Scientist: The target is large ribosomal subunit protein uL30 from Actinomycetota, possibly just one domain of it.

Target sequence: MSLKVEQVKSAIGVRPAHRGTLRALGLGGIGRTNVLPDRPEIRGMIARVPHLITVTDVSEEPTARPRPVKRKGGGSQSESKSPTTQESGR

Starting minibinder: SRREVIEQIRDDMRGLYARPQSRDELREDLRDLRDYPYYVIRRPELVDDERIKRQLYEIIDNVNIVLRSGGSARELFRELMRLLRRFIRVLQQ

Predicted complex (target, then binder):
């Protein structure tokens, strides 16, 4: 299973850490989409920016490579035990 | 719909007023603004008038001019806000 992410709000005015997370998810502007593997590090990134994206479970293969997490102290090394919080797209 | 896009732009402007940003952050905001008119241009249900599309392309060009010319954080903030308001006016046509 894969995760389809779509950026539904622009990143104008958004904190740099959240902007970096959007880039790591392969998103670079409102309306952009990406399909990512369903892995703990991907879900952790999603949980940081739930107010800017929507997420759907899909059976598609990933369409773009996820970007590495930036080292600006926003590279969360979350435990895989933490469940993904709710999708906040609405 | 255009109303939803206008409201999102207004929300962006409120966010910019609520938190002071560094010069680098404002340059990133300008790059995001560069993609925004293109999102609208690509959606015929939002814009199907070539005159409006031309004005949207002009916003993109102005963002690039601001990014090339440089400027202090205050100058970048002023230019960003001016371009966001122009974007709203174009969408209100």
């Amino acid at each position: 299973m894969s995760l389809k992410v779509e950026q539904v709000k622009s990143a104008i005015g958004v904190r740099p850490a959240h902007r970096g997370t959007l880039r790591a998810l392969g998103l670079g502007g409102i309306g952009r989409t990406n399909v990512l593997p369903d892995r703990p590090e991907i879900r952790g990134m999603i949980a940081r920016v739930p107010h800017l994206i929507t997420v759907t479970d899909v059976s598609e293969e990933p369409t773009a490579r996820p970007r590495p997490v930036k080292r600006k102290g926003g590279g969360s090394q979350s435990e895989s035990k933490s469940p993904t919080t709710q999708e906040s797209g609405r | 719909s255009r109303r939803e896009v206008i409201e999102q732009i207004r929300d962006d402007m409120r966010g910019l007023y609520a938190r002071p940003q560094s010069r680098d952050e404002l340059r990133e905001d300008l790059r995001d603004l560069r993609d925004y008119p293109y999102y609208v241009i690509r959606r015929p249900e939002l814009v199907d008038d070539e005159r409006i599309k031309r004005q949207l392309y002009e916003i993109i060009d102005n963002v690039n001019i601001v990014l090339r010319s440089g400027g202090s954080a205050r100058e970048l903030f002023r230019e960003l806000m001016r371009l966001l308001r122009r974007f709203i006016r174009v969408l209100q046509q």

All structures and outcomes here come from computational predictions, not measurements.

The first step changes the binder with Asp11→Ser + Gln21→Leu + Tyr39→Arg. What happens?

Colleague: It is computed to be strongly unfavorable. Tyr39, on helix 2, originally rests against target Ile30 and Gly31, while Asp11 and Gln21 make little contact. Swapping that ring for a charged group may cost nonpolar packing, but the variant cannot be placed reliably, and no change is isolated.

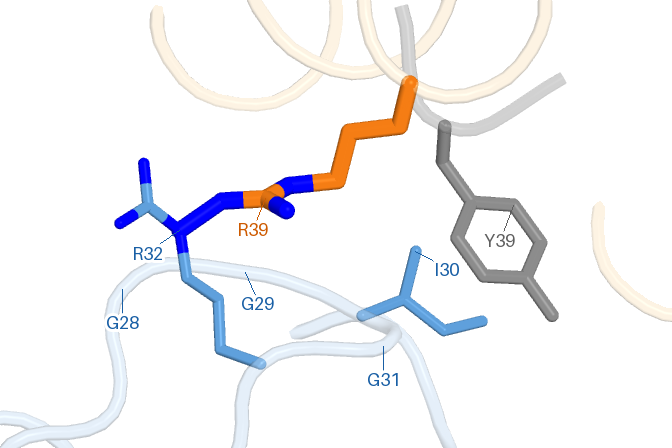
Binder Tyr39→Arg near target Ile30 and Gly31, with the old side chain gray, the new one orange and target residues blue. In every panel, a dashed line is a polar contact in that particular model; the text follows the consensus of the predictions, so the two can differ.

Scientist: Back on the starting sequence, what about Leu16→Phe + Gln21→Met + Leu84→Met?

Colleague: That set is computed to be unfavorable. Leu16, on helix 1, lies against target Ile12 and Gly13, which binder Leu84 and Gln21 respectively graze. Phenylalanine may fit poorly there, though the new binding arrangement is too uncertain to tell.

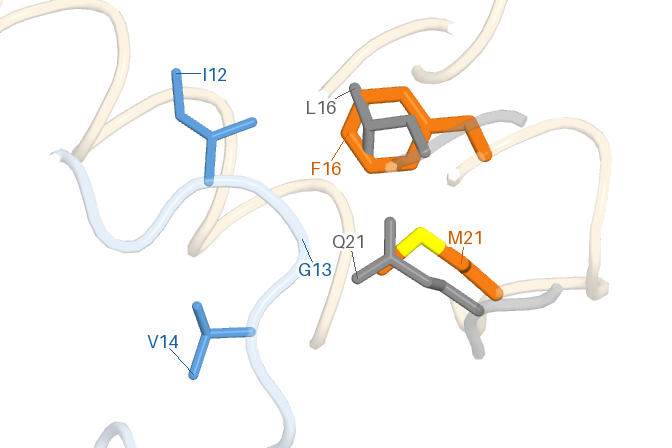
Binder Leu16→Phe and Gln21→Met beside target Ile12, Gly13 and Val14.

Scientist: And Asp12→Ser alone, on helix 1?

Colleague: This change is computed to be favorable and gives the new working design. Aspartate hydrogen-bonds to target Ser10; serine bonds instead to the backbone of target Ile12 and still packs against that residue. Binder Asp32 and Leu84 also gain contact with target Ile12, although some interactions go, including binder Glu28's salt bridge to target Arg23. The smaller side chain probably lets the binder settle around this target loop.

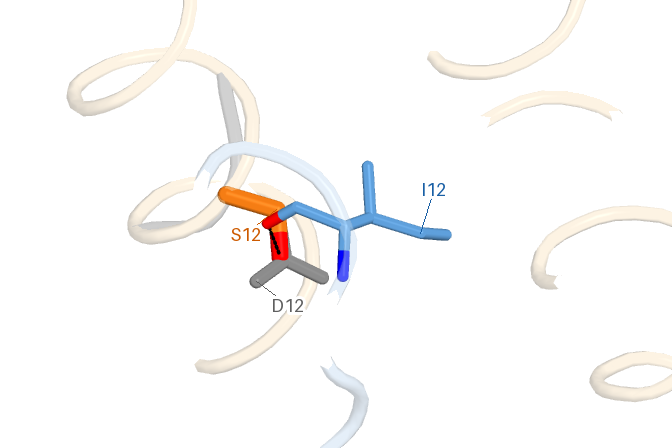
Binder Asp12→Ser at target Ile12, with the old binder laid onto the new pose.

Scientist: With serine carried forward, how does Leu16→His fare?

Colleague: It is computed to be highly unfavorable. Histidine keeps the contact with target Gly13 but loses Ile12. A flat, polar ring seems a poor substitute for leucine's branched hydrocarbon here.

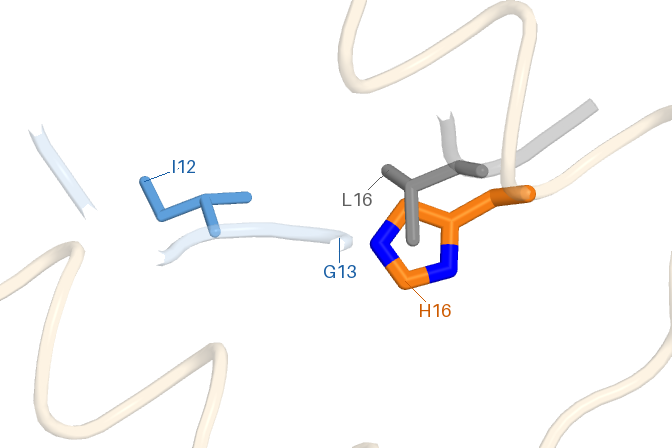
Binder Leu16→His next to target Ile12 and Gly13.

Scientist: What about Gln8→Ile, earlier on that helix?

Colleague: The computed effect is unfavorable. Glutamine hydrogen-bonds to the backbone of target Val8 and Ser10. Isoleucine touches target Lys9, Ser10 and Ile30 but has no polar group for those bonds, and binder Leu33 and Tyr36 lose some packing. The added nonpolar contact apparently does not compensate.

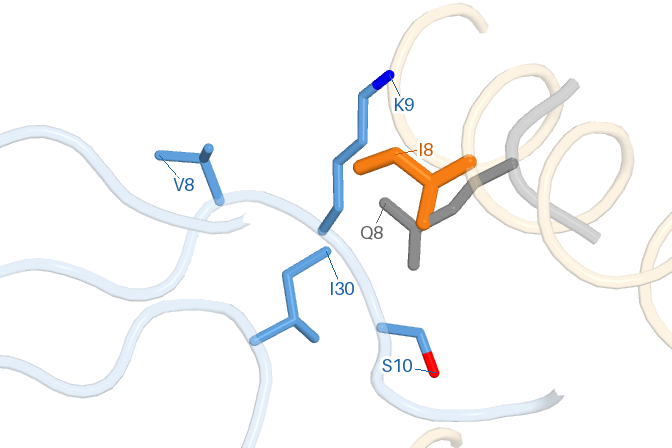
Binder Gln8→Ile with target Val8, Lys9, Ser10 and Ile30.

Scientist: Next is Ser12→Tyr + Leu16→Gly + Glu28→Ile.

Colleague: Together they are computed to be strongly unfavorable, and no dependable complex emerges. Binder Glu28 only brushes target Arg19 beforehand, so I suspect the other changes: tyrosine may crowd target Ile12, while glycine removes leucine's packing and can loosen helix 1.

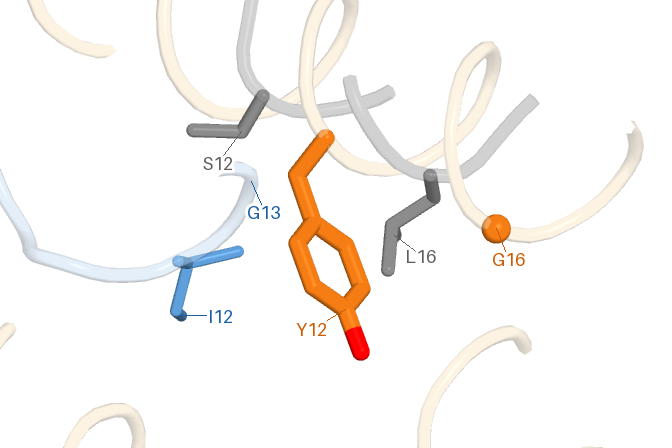
Binder Ser12→Tyr and Leu16→Gly near target Ile12 and Gly13.

Scientist: How about Asp11→Asn + Glu28→Asp + Asp29→Ser?

Colleague: This step is computed to be roughly neutral, so the working design stays. On helix 2, Ser29 preserves aspartate's packing against target Ile12 and its bond to the Gly13 backbone, while a hydrogen bond replaces the salt bridge to target Arg19. Binder Asp28 also meets that arginine, and Asn11 has no stable partner. A short polar residue at 29 may be enough.

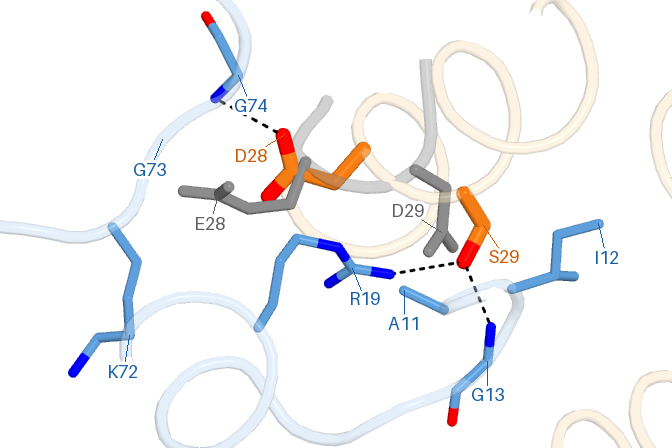
Binder Asp29→Ser and Glu28→Asp with target Ile12, Gly13 and Arg19.

Scientist: And Leu16→His + Arg19→Asp + Tyr36→Ser in the binder?

Colleague: The combination is computed to be very unfavorable. In the working design, the binder's loop residue Arg19 bonds to the backbone of target Val14 and lies against target Arg15 despite their like charges. Binder Tyr36 covers target Ser10 and Ile30. The variant has no trustworthy placement, and since His16 is already costly alone, the other changes cannot be judged.

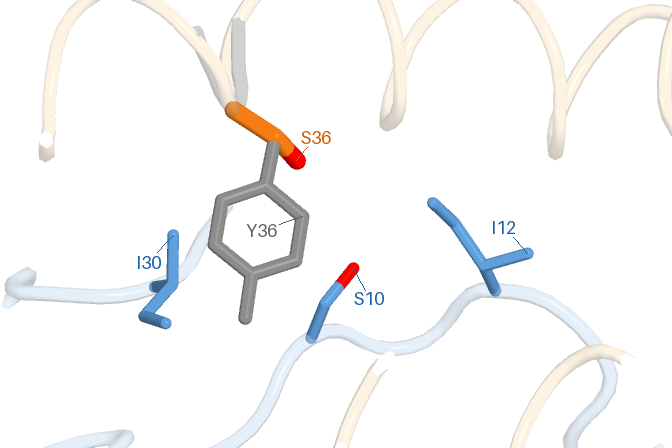
Binder Tyr36→Ser near target Ser10 and Ile30, with the variant laid onto the earlier pose.

Scientist: What does Asp29→Tyr + Asp32→Ile + Tyr38→Asn do on helix 2?

Colleague: It is computed to be unfavorable. Both aspartates give up salt bridges to target Arg19. Tyr29 spreads over target Ile12 through Val14, Ile32 meets target Ala11 and Ile12, and position 38 stays out of contact. Binder Gln8 loses its bond to target Ser10, so the extra bulk may disturb the fit.

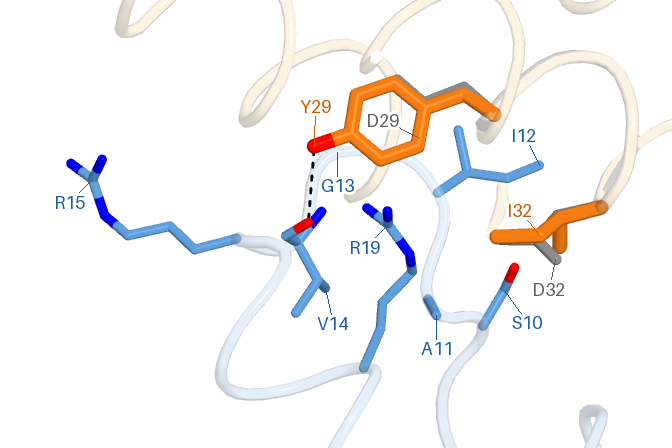
Binder Asp29→Tyr and Asp32→Ile near target Ile12 and Arg19, with the old binder laid onto the new pose.

Scientist: And Leu16→Met + Asp32→Tyr + Tyr38→Asn?

Colleague: The computed result is unfavorable here too. Met16 only skims target Ile12 and Gly13, and Tyr32 trades a salt bridge for packing against target Ala11, Arg19 and Gly29. Either could contribute, as could the renewed loss of binder Gln8's bond to target Ser10.

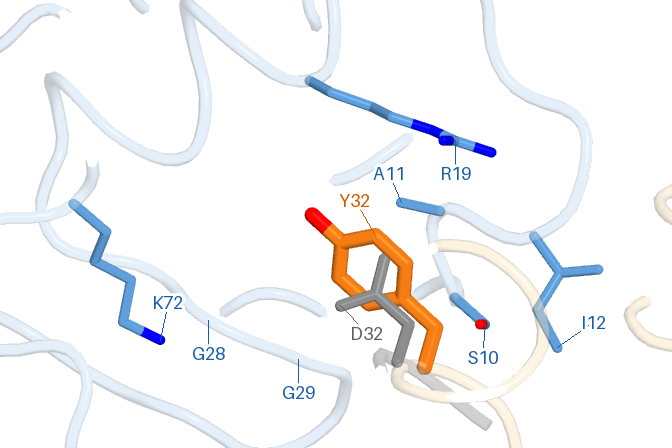
Binder Asp32→Tyr among target Ala11, Arg19 and Gly29.

Scientist: What of Glu28→Tyr + Arg34→Tyr + Tyr39→Val?

Colleague: Those changes are computed to be unfavorable. Tyr28 gains packing against target Arg19, and position 34 makes no lasting contact. Val39 keeps target Ile30 but loses Gly31, perhaps because it lacks the ring's reach. Binder Gln8 again loses its bond to target Ser10.

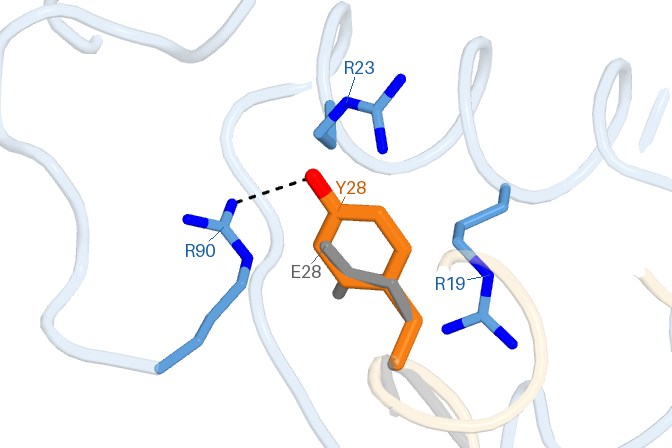
Binder Glu28→Tyr near target Arg19 and Arg23, with the old binder laid onto the new pose.

Scientist: How does Asp32→Tyr do by itself?

Colleague: Alone, it is computed to be unfavorable. Tyrosine lies against target Ala11, Ile12 and Arg19, without aspartate's salt bridge. Charge and size change together, but one plausible reading is that the ring is too large for this spot.

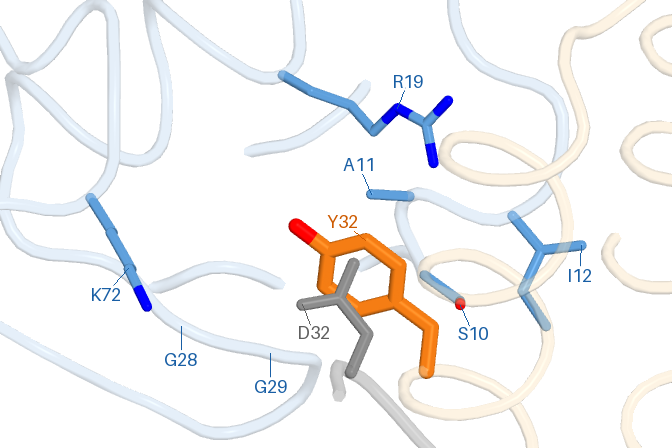
Binder Asp32→Tyr beside target Ala11, Ile12 and Arg19.

Scientist: Then Gln8→Asn + Tyr36→Phe + Leu76→Asp?

Colleague: That step is computed to be strongly unfavorable, with no reliable pose to inspect. Asparagine may be too short to reach the target backbone as glutamine does, and Phe36 removes a hydroxyl from the ring beside target Ser10 and Ile30. Leu76, on helix 4, is outside the interface, where a charge might upset the binder's fold.

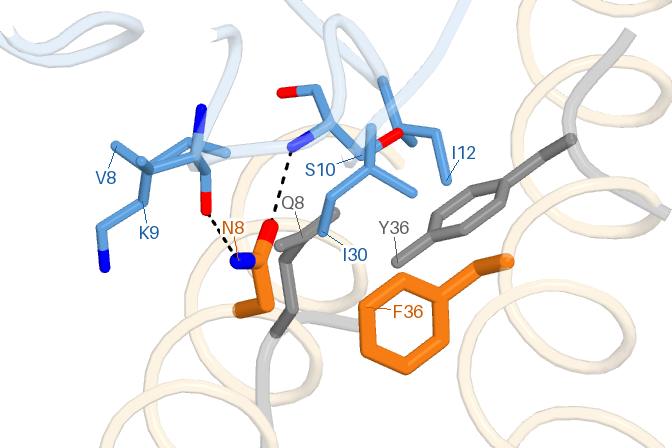
Binder Gln8→Asn and Tyr36→Phe near target Val8, Ser10 and Ile30.

Scientist: What about Gly15→Ala + Asp32→Ala + Asp35→His?

Colleague: This trio is computed to be favorable and joins the working design. Ala32 fits against target Ala11 and Ile12, so the salt bridge from this position appears dispensable. His35 bonds to the backbone of target Gly28 and touches Gly29, where aspartate had no steady partner. Ala15, like glycine, just grazes target Gly13, though it may stabilize helix 1. The credit cannot be divided among them.

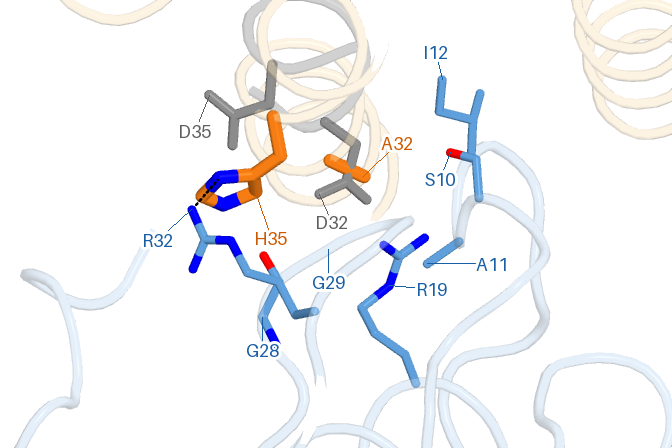
Binder Asp32→Ala and Asp35→His with target Ala11, Ile12, Gly28 and Gly29.

Scientist: From there, Ala15→Glu?

Colleague: It is computed to make little difference, and alanine stays. Either side chain only brushes target Gly13, suggesting that this position contributes little directly.

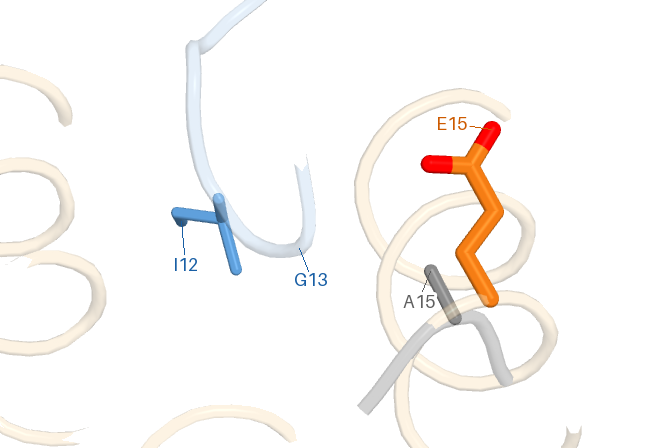
Binder Ala15→Glu near target Ile12 and Gly13.

Scientist: And Glu4→Ala + Pro37→Leu + Gly71→Leu?

Colleague: The step is computed to be strongly favorable, and all three are carried forward. These positions, in helix 1, helix 2 and a loop, have no stable target contacts before or after, so their own contacts do not explain it. Elsewhere, binder His35 gains packing against target Ile30 and Arg32 and a bond to the Ile30 backbone, while binder Gln8 loses its bond to target Val8. Removing proline might regularize helix 2 near His35, but that is conjecture.

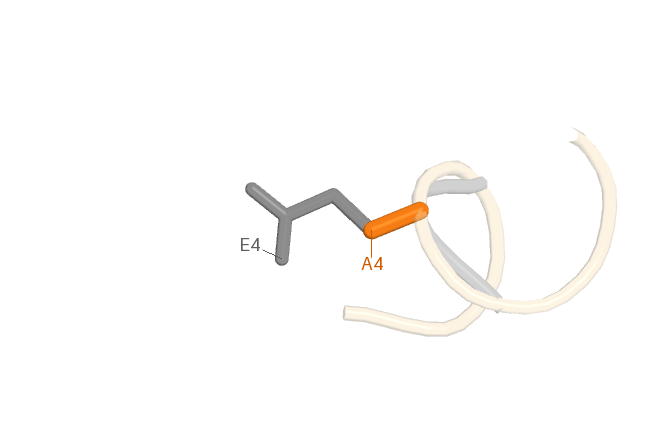
Binder Glu4→Ala, with the old binder laid onto the new pose and no target residue close enough to draw.

Scientist: How does Glu25→Thr + Asp29→Phe + Leu84→Ile compare with that design?

Colleague: It is computed to be unfavorable. Thr25 exchanges contact with target Pro16 for a hydrogen bond to target Arg19. Phe29 packs broadly but forfeits the bond to target Gly13 and the salt bridge to target Arg19. Binder Ala32 loses its packing and Ile84 hardly reaches target Ile12, so the ring may be propping the surfaces apart.

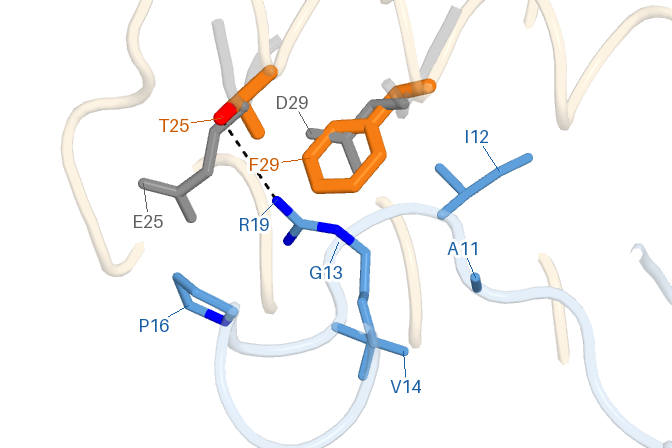
Binder Asp29→Phe and Glu25→Thr with target Ile12, Gly13, Pro16 and Arg19.

Scientist: What about Ser12→Asp + Ala32→Asp + His35→Asp?

Colleague: Restoring these starting aspartates is computed to be highly unfavorable. Asp12 regains its bond to target Ser10 and Asp32 its salt bridge to target Arg19, but the backbone bonds to target Ile12 and Ile30 disappear, along with histidine's packing. Close fit seems to matter more here than matching the target's positive charge.

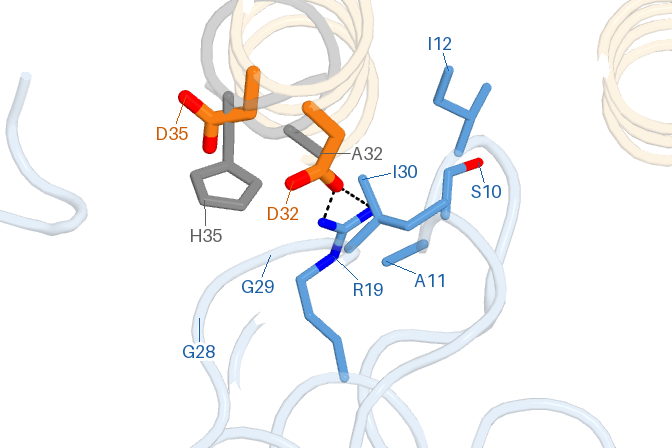
Binder His35→Asp and Ala32→Asp near target Ala11, Arg19, Gly28 and Ile30.

Scientist: And Gln8→His + Asp29→Ser + Ala32→Arg?

Colleague: The computed effect is strongly unfavorable. His8 keeps the bond to target Ser10, and Ser29 keeps target Gly13 but loses target Arg19. Arg32 reaches the backbone of target Gly28, while binder Ser12 loses its backbone bond and His35 part of its packing. Since Ser29 is tolerated in an earlier combination, I suspect the long, positive side chain at 32, near target Arg19, though nothing isolates it.

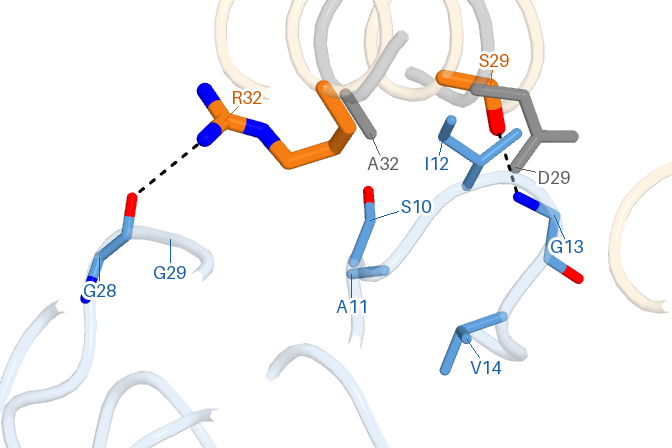
Binder Ala32→Arg and Asp29→Ser with target Ala11, Ile12, Gly13 and Gly28.

Scientist: Which design is best overall?

Colleague: The one carrying Glu4→Ala + Asp12→Ser + Gly15→Ala + Asp32→Ala + Asp35→His + Pro37→Leu + Gly71→Leu. It is computed to be far more favorable than the start, with a confidently predicted interface.

Final sequence: SRRAVIEQIRDSMRALYARPQSRDELREDLRALRHYLYYVIRRPELVDDERIKRQLYEIIDNVNIVLRSGLSARELFRELMRLLRRFIRVLQQ

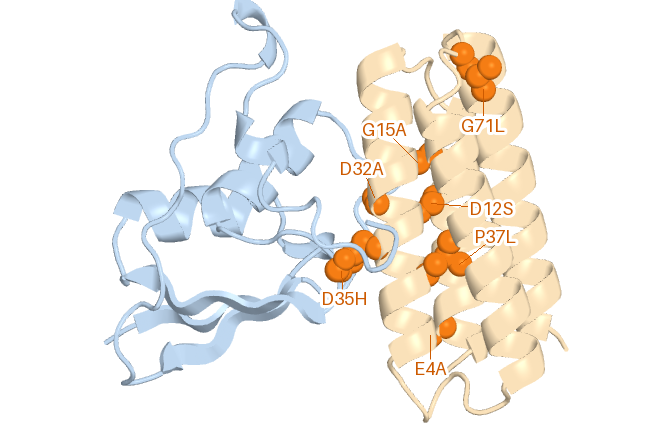
The whole final complex, with the target pale blue, the binder pale orange and side chains that differ from the start as orange spheres.

Scientist: So what does this target want from a binder?

Colleague: The predictions favor close packing around target Ile12, supplied by binder positions 12, 29, 32, 33 and 84, together with hydrogen bonds to the target's loop backbone. On helix 1, that means glutamine at 8 and serine at 12 for those bonds, and leucine at 16 against target Gly13. On helix 2, they favor a short polar residue at 29 and, as part of a combined change, alanine at 32 and histidine at 35. The best design also keeps binder Arg19 bonded to the target backbone and Tyr36 and Tyr39 against target Ile30, though none is tested alone. Positions outside the interface deserve attention too, given the joint predicted gain from Ala4, Leu37 and Leu71.

The predictions argue against histidine at 16, isoleucine at 8 and bulky residues at 32 and probably 29. They also disfavor giving up backbone hydrogen bonds and a snug fit for an extra salt bridge.